Q: The target is a stress responsive protein from Pseudomonadota: MILHIVLFTFKDGYSWQSPAALTAEAKSKDHPSHIQEIIAWMTGRNISDRDIAADFAVAGVFTDQAALQRYRVDPDHHVGATLWAKIATWQIIDIDLSADSCGVEGFHALMAVDSDSQD

The starting minibinder is: SEEEKVEKLIEYIEIALERMEGEDSEEAAEVREILEELKEALENGEDPDDVIIEFVSLYAYVYRDMGPDVMLTSEEYQELIREFLGEDAF

In silico complex, binder last:
């Protein structure tokens, strides 16, 4: 399984006060209703006050590289891509979740520390 | 460049209009009306980066509702997208 993460940084003149940013965010949230390759999906706005912080994140889980490629060329995804390309730059990372060092279980264990101490 | 984006988008709108003339449904007539509006917007100097958003939204709708190759072939569409998003969209 592949974890695909995109970090967006607004271009000069754009912010969460921009209607275009709200439209782009809404489309990103809407992708799972149109793109069946998406197994799991999350979006979120940055809360950090640091200069190195991005403004928005998208994360998606896909079965394999082929499924991720079908997502990337899906016309619904391209709607989101054209919205974001006007207002932001981005960086991506794709992570192989089947690797022992991936930490998928570690991520869930970190989030569930207080609730899952009872094996 | 912006001029290259405008020229490319008008070219592909015209290809889509010609292909859609073979479609007789009321839905196809609405699609052609939108395509004519987008072409007029470009000819009136609207920002091609705004017009492409609407064009791609229409393409996505037609692809899903009416099928592939109705508005543009996959090759035509991908060539247009490459002009606006480059080789590596996320």
């Amino acid at each position: 399984m592949i974890l695909h993460i995109v970090l967006f940084t607004f271009k000069d003149g754009y912010s969460w006060q921009s209607p275009a940013a709200l439209t782009a965010e809404a489309k990103s949230k809407d992708h799972p209703s149109h793109i069946q390759e998406i197994i799991a999906w999350m979006t979120g706005r940055n809360i950090s006050d640091r200069d190195i912080a991005a403004d928005f994140a998208v994360a998606g889980v896909f079965t394999d590289q082929a499924a991720l490629q079908r997502y990337r060329v899906d016309p619904d995804h391209h709607v989101g891509a054209t919205l974001w390309a006007k207002i932001a730059t981005w960086q991506i990372i794709d992570i192989d979740l089947s690797a022992d060092s991936c930490g998928v279980e570690g991520f869930h264990a970190l989030m569930a520390v207080d609730s899952d101490s009872q094996d | 460049s912006e001029e290259e984006k405008v020229e490319k988008l008008i070219e592909y709108i015209e290809i889509a209009l010609e292909r859609m003339e073979g479609e007789d449904s009321e839905e196809a007539a609405e699609v052609r009306e939108i395509l004519e509006e987008l072409k007029e917007a470009l000819e009136n100097g609207e920002d091609p980066d705004d017009v492409i958003i609407e064009f791609v939204s229409l393409y996505a709708y037609v692809y899903r509702d009416m099928g592939p190759d109705v508005m543009l072939t996959s090759e035509e569409y991908q060539e247009l997208i490459r002009e606006f998003l480059g080789e590596d969209a996320f």

A: All structures and binding changes here come from a model's predictions, not from lab measurements.

Q: In the binder's fourth helix, L85 packs on the target's A81 and T82. What does L85H do?

A: It is predicted to be deleterious. Histidine hydrogen-bonds to T82 and touches the target's A85, but leaves A81, and the binder loses contacts with the target's H78 and K86. The polar ring probably seats the helix less well.

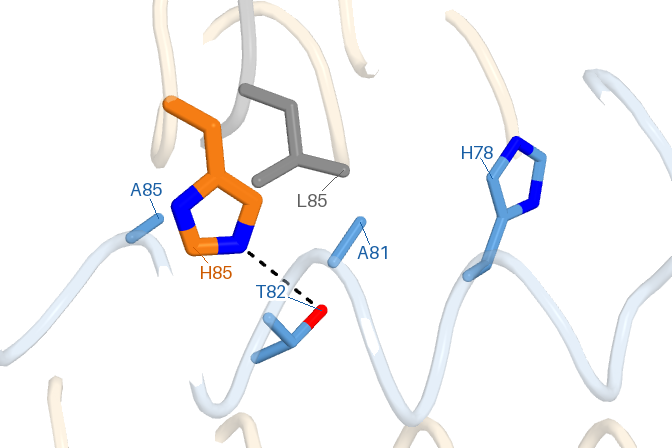
L85H beside target H78, A81, T82 and A85, with the old side chain gray, the new one orange and target residues blue. Each close-up shows one of several predicted models, with close polar atoms joined by dashes; a bond that most other predictions lack is treated as absent in the text.

Q: A60, in the binder's third helix, rests on the target's P75. How does A60I fare?

A: Predicted affinity falls sharply. The model cannot place the binder with confidence, so there are no new contacts to read. A branched side chain may be too bulky here.

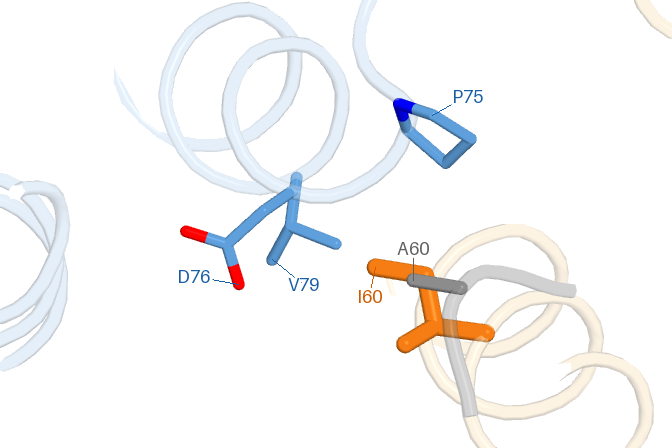
A60I near target P75, D76 and V79.

Q: D50, in the same helix, packs on the target's K86 and forms a salt bridge with it. What about D50A?

A: It is predicted to be harmful. Alanine keeps no steady hold on the target, and losing the charge pair is the likely cost.

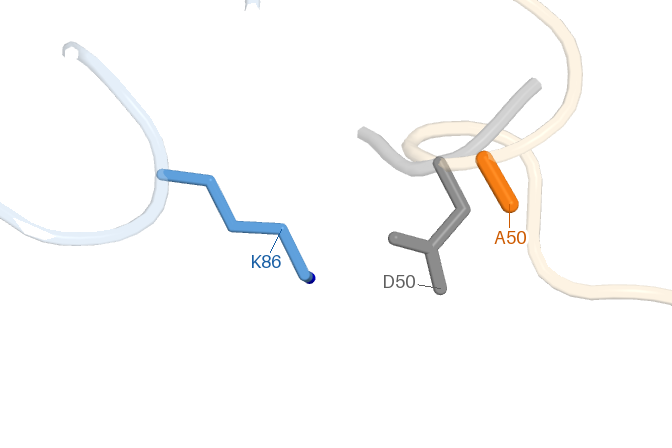
D50A near target K86.

Q: Y59, also in the third helix, lies against the target's P75. What follows from Y59L?

A: This design is less likely to bind, by the model. Leucine loses P75, and although the binder's Y77 now touches it, the binder's R64 ends up near the target's like-charged K27. An aromatic face probably suits the proline ring better.

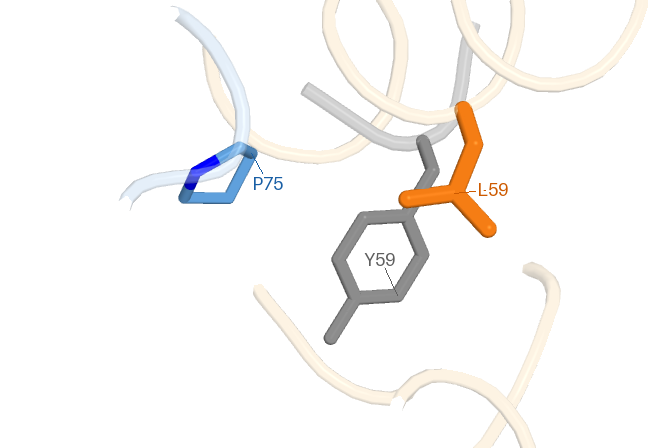
Y59L near target P75.

Q: Back at the alanine on the target's P75, what does A60G do?

A: It is predicted to destabilize the complex greatly, and no reliable binding arrangement emerges. Glycine may both remove a useful methyl contact and loosen the helix.

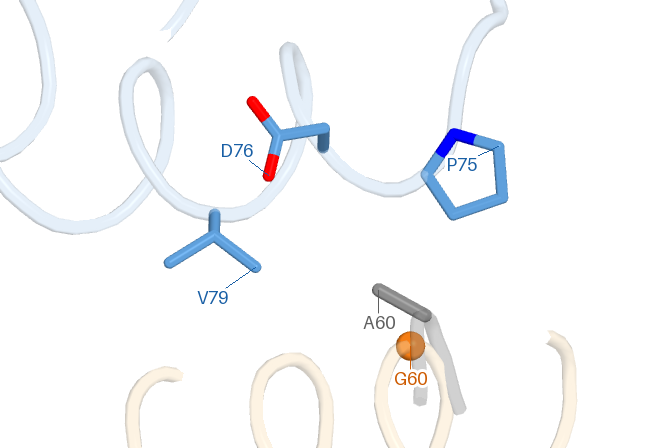
A60G with target P75, D76 and V79.

Q: The binder's last residue, F90, sits in a loop among the target's V6, F8, H77, A81, W84 and W90, with a backbone hydrogen bond to H77. What about F90H?

A: Predicted affinity falls. Histidine stays in the pocket and adds a hydrogen bond to H77, but loses W84, and the binder's A89 loses its backbone bond to the target's R72. This largely hydrophobic pocket seems to prefer a nonpolar occupant.

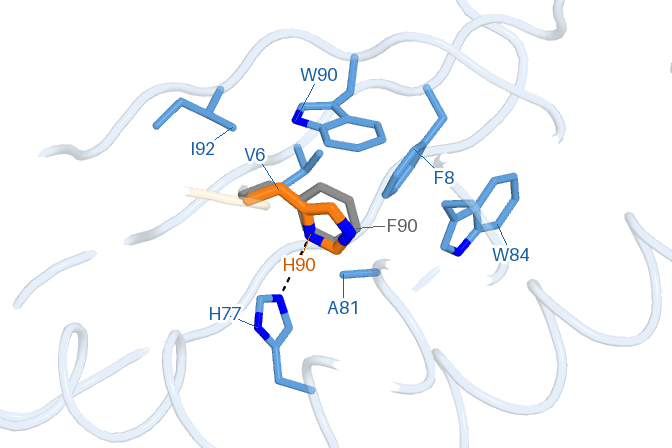
F90H among target V6, F8, H77, A81, W84, W90 and I92.

Q: I52, in the third helix, packs on the target's T82. How does I52S turn out?

A: The mutation is predicted to be deleterious. Serine has no lasting target contact, and packing on the target's K86 passes from the binder's D50 to D49. Serine is probably too short and polar to cover T82.

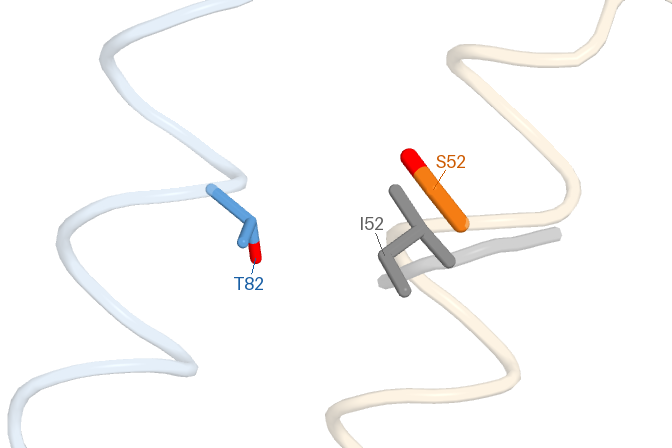
I52S near target T82.

Q: What if F90K replaces the phenylalanine in the pocket by the target's V6 and F8?

A: That is predicted to be harmful. Lysine leaves the pocket and lies against the target's R72, positive beside positive, while the backbone bonds to H77 and R72 disappear. A charge is probably too costly to bury there.

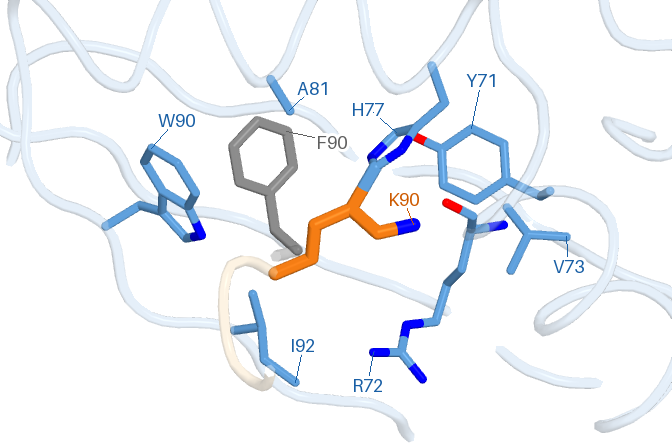
F90K with target Y71, R72, V73, H77, A81, W90 and I92.

Q: I53, in the third helix, touches the target's T82 and L83. What does I53L do?

A: By the model, binding becomes less likely. Leucine touches the same residues, but the binder loses D47's salt bridge to K86, D50's packing on K86 and L85's packing on T82. The different branching may shift how the helices sit.

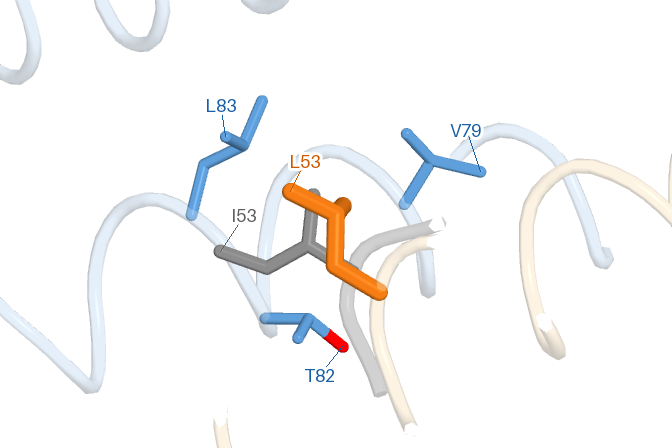
I53L beside target V79, T82 and L83.

Q: Returning to the isoleucine at 52, on the target's T82, what about I52L?

A: It is predicted to be beneficial, and this design becomes the reference in place of the starting sequence. Leucine still packs on T82, while the binder's D50 stops packing on K86. The contacts don't explain the gain, though leucine generally suits helices better.

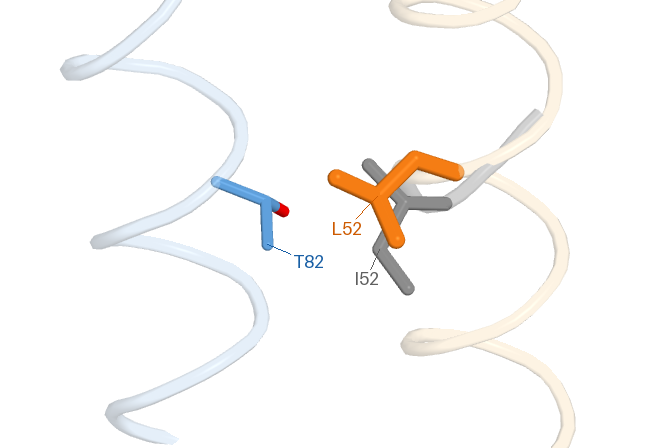
I52L beside target T82.

Q: With L52 in place, F90 still fills the pocket reaching from the target's V6 to W84. What does F90P do?

A: It is predicted to be neutral, so the reference stays. Proline keeps V6, F8, A81, W90 and the backbone bond to H77, but no longer packs on H77 or W84. A smaller nonpolar ring apparently suffices.

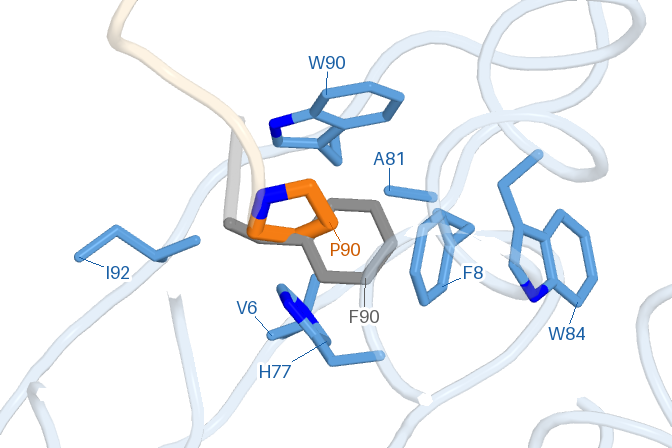
F90P among target V6, F8, H77, A81, W84, W90 and I92.

Q: Q78, in the binder's fourth helix, has no steady contact with the target. What about Q78N?

A: The mutation is predicted to be harmless but brings no gain, and is not kept. Asparagine makes no stable contact either, which probably explains why little changes.

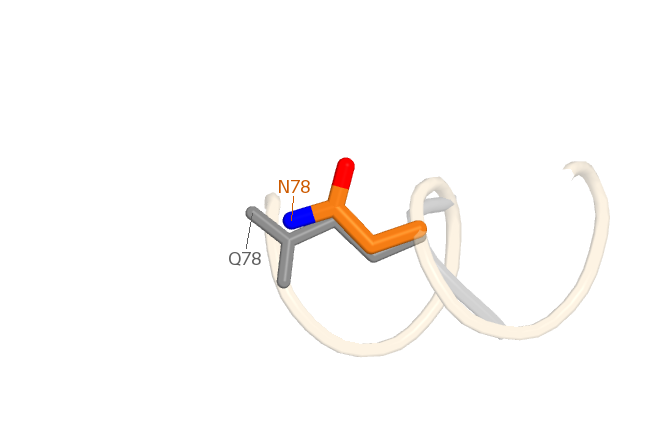
Q78N, with no target residue close enough to be drawn.

Q: In this reference, the binder's D50 has only its salt bridge to the target's K86. How does D50A fare here?

A: Predicted affinity falls steeply. Alanine again loses the contact, and the binder's D49 pairs with K86 instead. That does not make up the loss, suggesting that the position of the negative charge matters.

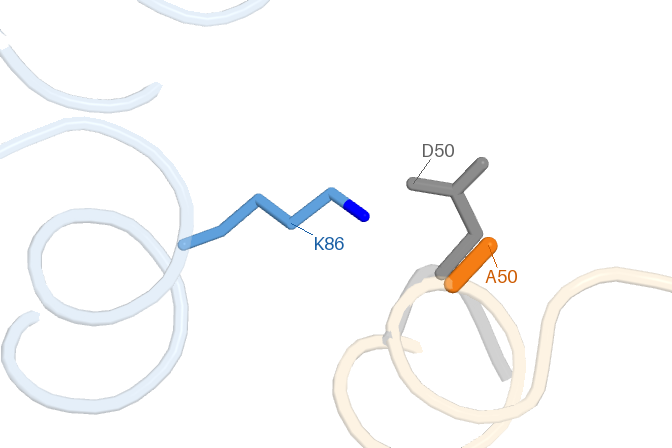
D50A beside target K86.

Q: The binder's A60 still rests on the target's P75. What does A60M do?

A: It is predicted to destabilize the complex. Methionine reaches the target's D76 and V79 as well as P75, but the binder's R64 comes near the target's positive K27. Taken with isoleucine and glycine, this suggests the site wants a small side chain that supports the helix.

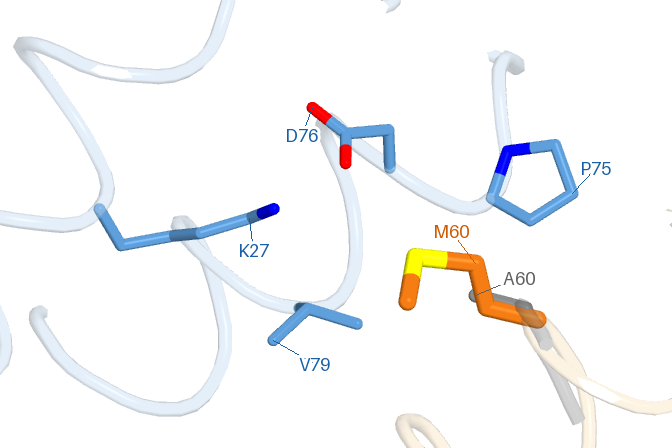
A60M with target K27, P75, D76 and V79.

Q: A89, in the binder's terminal loop, only grazes the target's W90. What about A89L?

A: It is predicted to be helpful, and the reference now carries both I52L and A89L. Leucine packs on the target's A81, probably extending the hydrophobic contact beside the pocket.

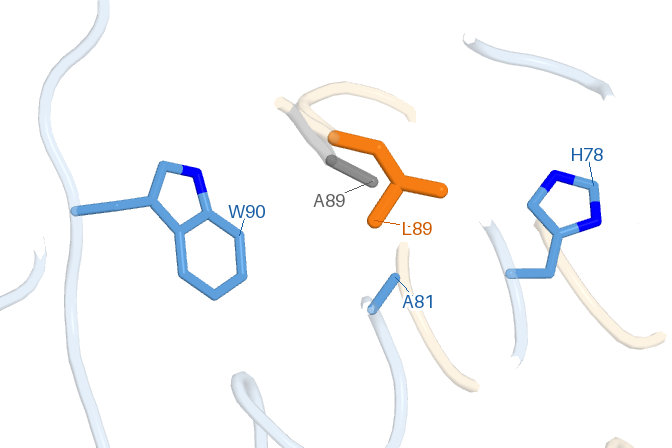
A89L near target H78, A81 and W90.

Q: Next to L89, the binder's F90 keeps its pocket contacts, including the target's H77 and W84. What does F90P do now?

A: Predicted affinity is about unchanged, and phenylalanine stays. Proline holds all of those contacts except W84, again suggesting that the pocket needs a nonpolar group more than an aromatic one.

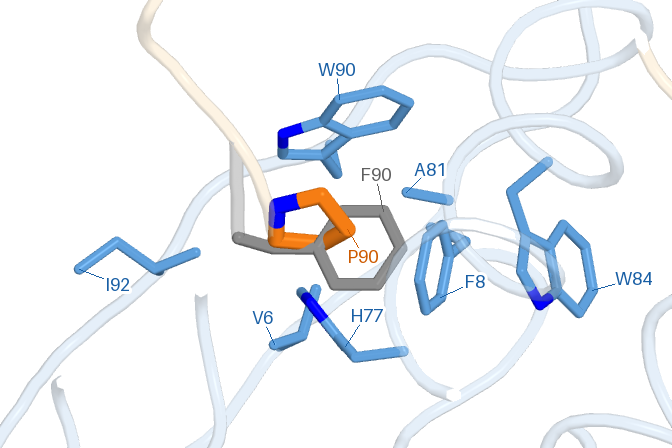
F90P with target V6, F8, H77, A81, W84, W90 and I92.

Q: Y77, in the binder's fourth helix, packs on the target's H78 and hydrogen-bonds to it. How does Y77H fare?

A: It is predicted to stabilize the complex and joins the reference. Histidine keeps both interactions, and the binder's L85 gains the target's A85. Meanwhile the binder's V56 leaves T82, and its R64 loses packing on H34 and a salt bridge to D76. The smaller ring may let the fourth helix settle closer, though these mixed changes leave the cause uncertain.

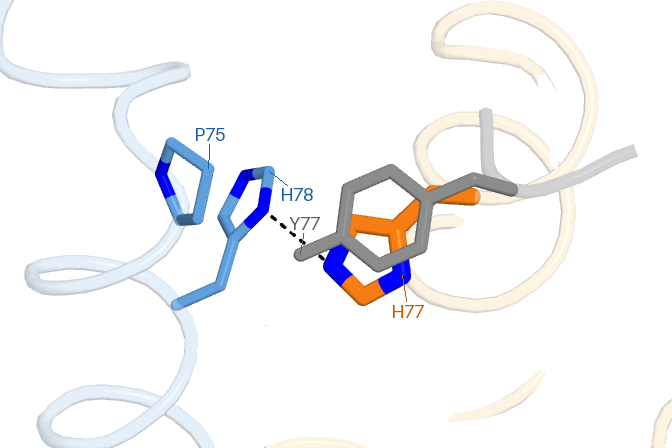
Y77H near target P75 and H78.

Q: Which design is best overall?

A: The one combining I52L, Y77H and A89L, which has a confidently modelled interface and is far more likely to bind than the start, by the model. Its sequence is: SEEEKVEKLIEYIEIALERMEGEDSEEAAEVREILEELKEALENGEDPDDVLIEFVSLYAYVYRDMGPDVMLTSEEHQELIREFLGEDLF

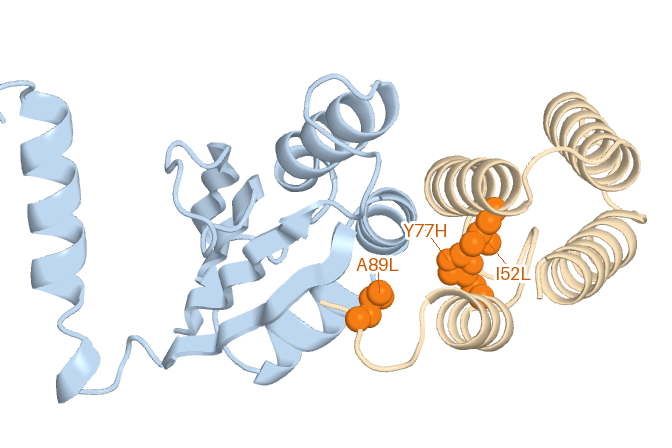
The final complex, with the target pale blue, the binder pale orange and the side chains that differ from the start as orange spheres.

Q: What does this target want from a binder?

A: The predictions favor nonpolar cover along the target's helical stretch from P75 to K86: leucine at binder position 52 and isoleucine at 53 on T82, leucines at 85 and 89 by A81, and tyrosine at 59 with alanine at 60 on P75. The pocket by the target's V6, F8 and W90 takes a nonpolar ring at binder position 90, either phenylalanine or proline. Among polar contacts, they favor aspartate at 50 opposite the target's K86, and histidine at 77 against the target's H78.

They disfavor removing the charge at 50, glycine or larger side chains at 60, leucine at 53 or 59, and the polar or charged replacements tried at 52, 85 and 90, even when these add a hydrogen bond.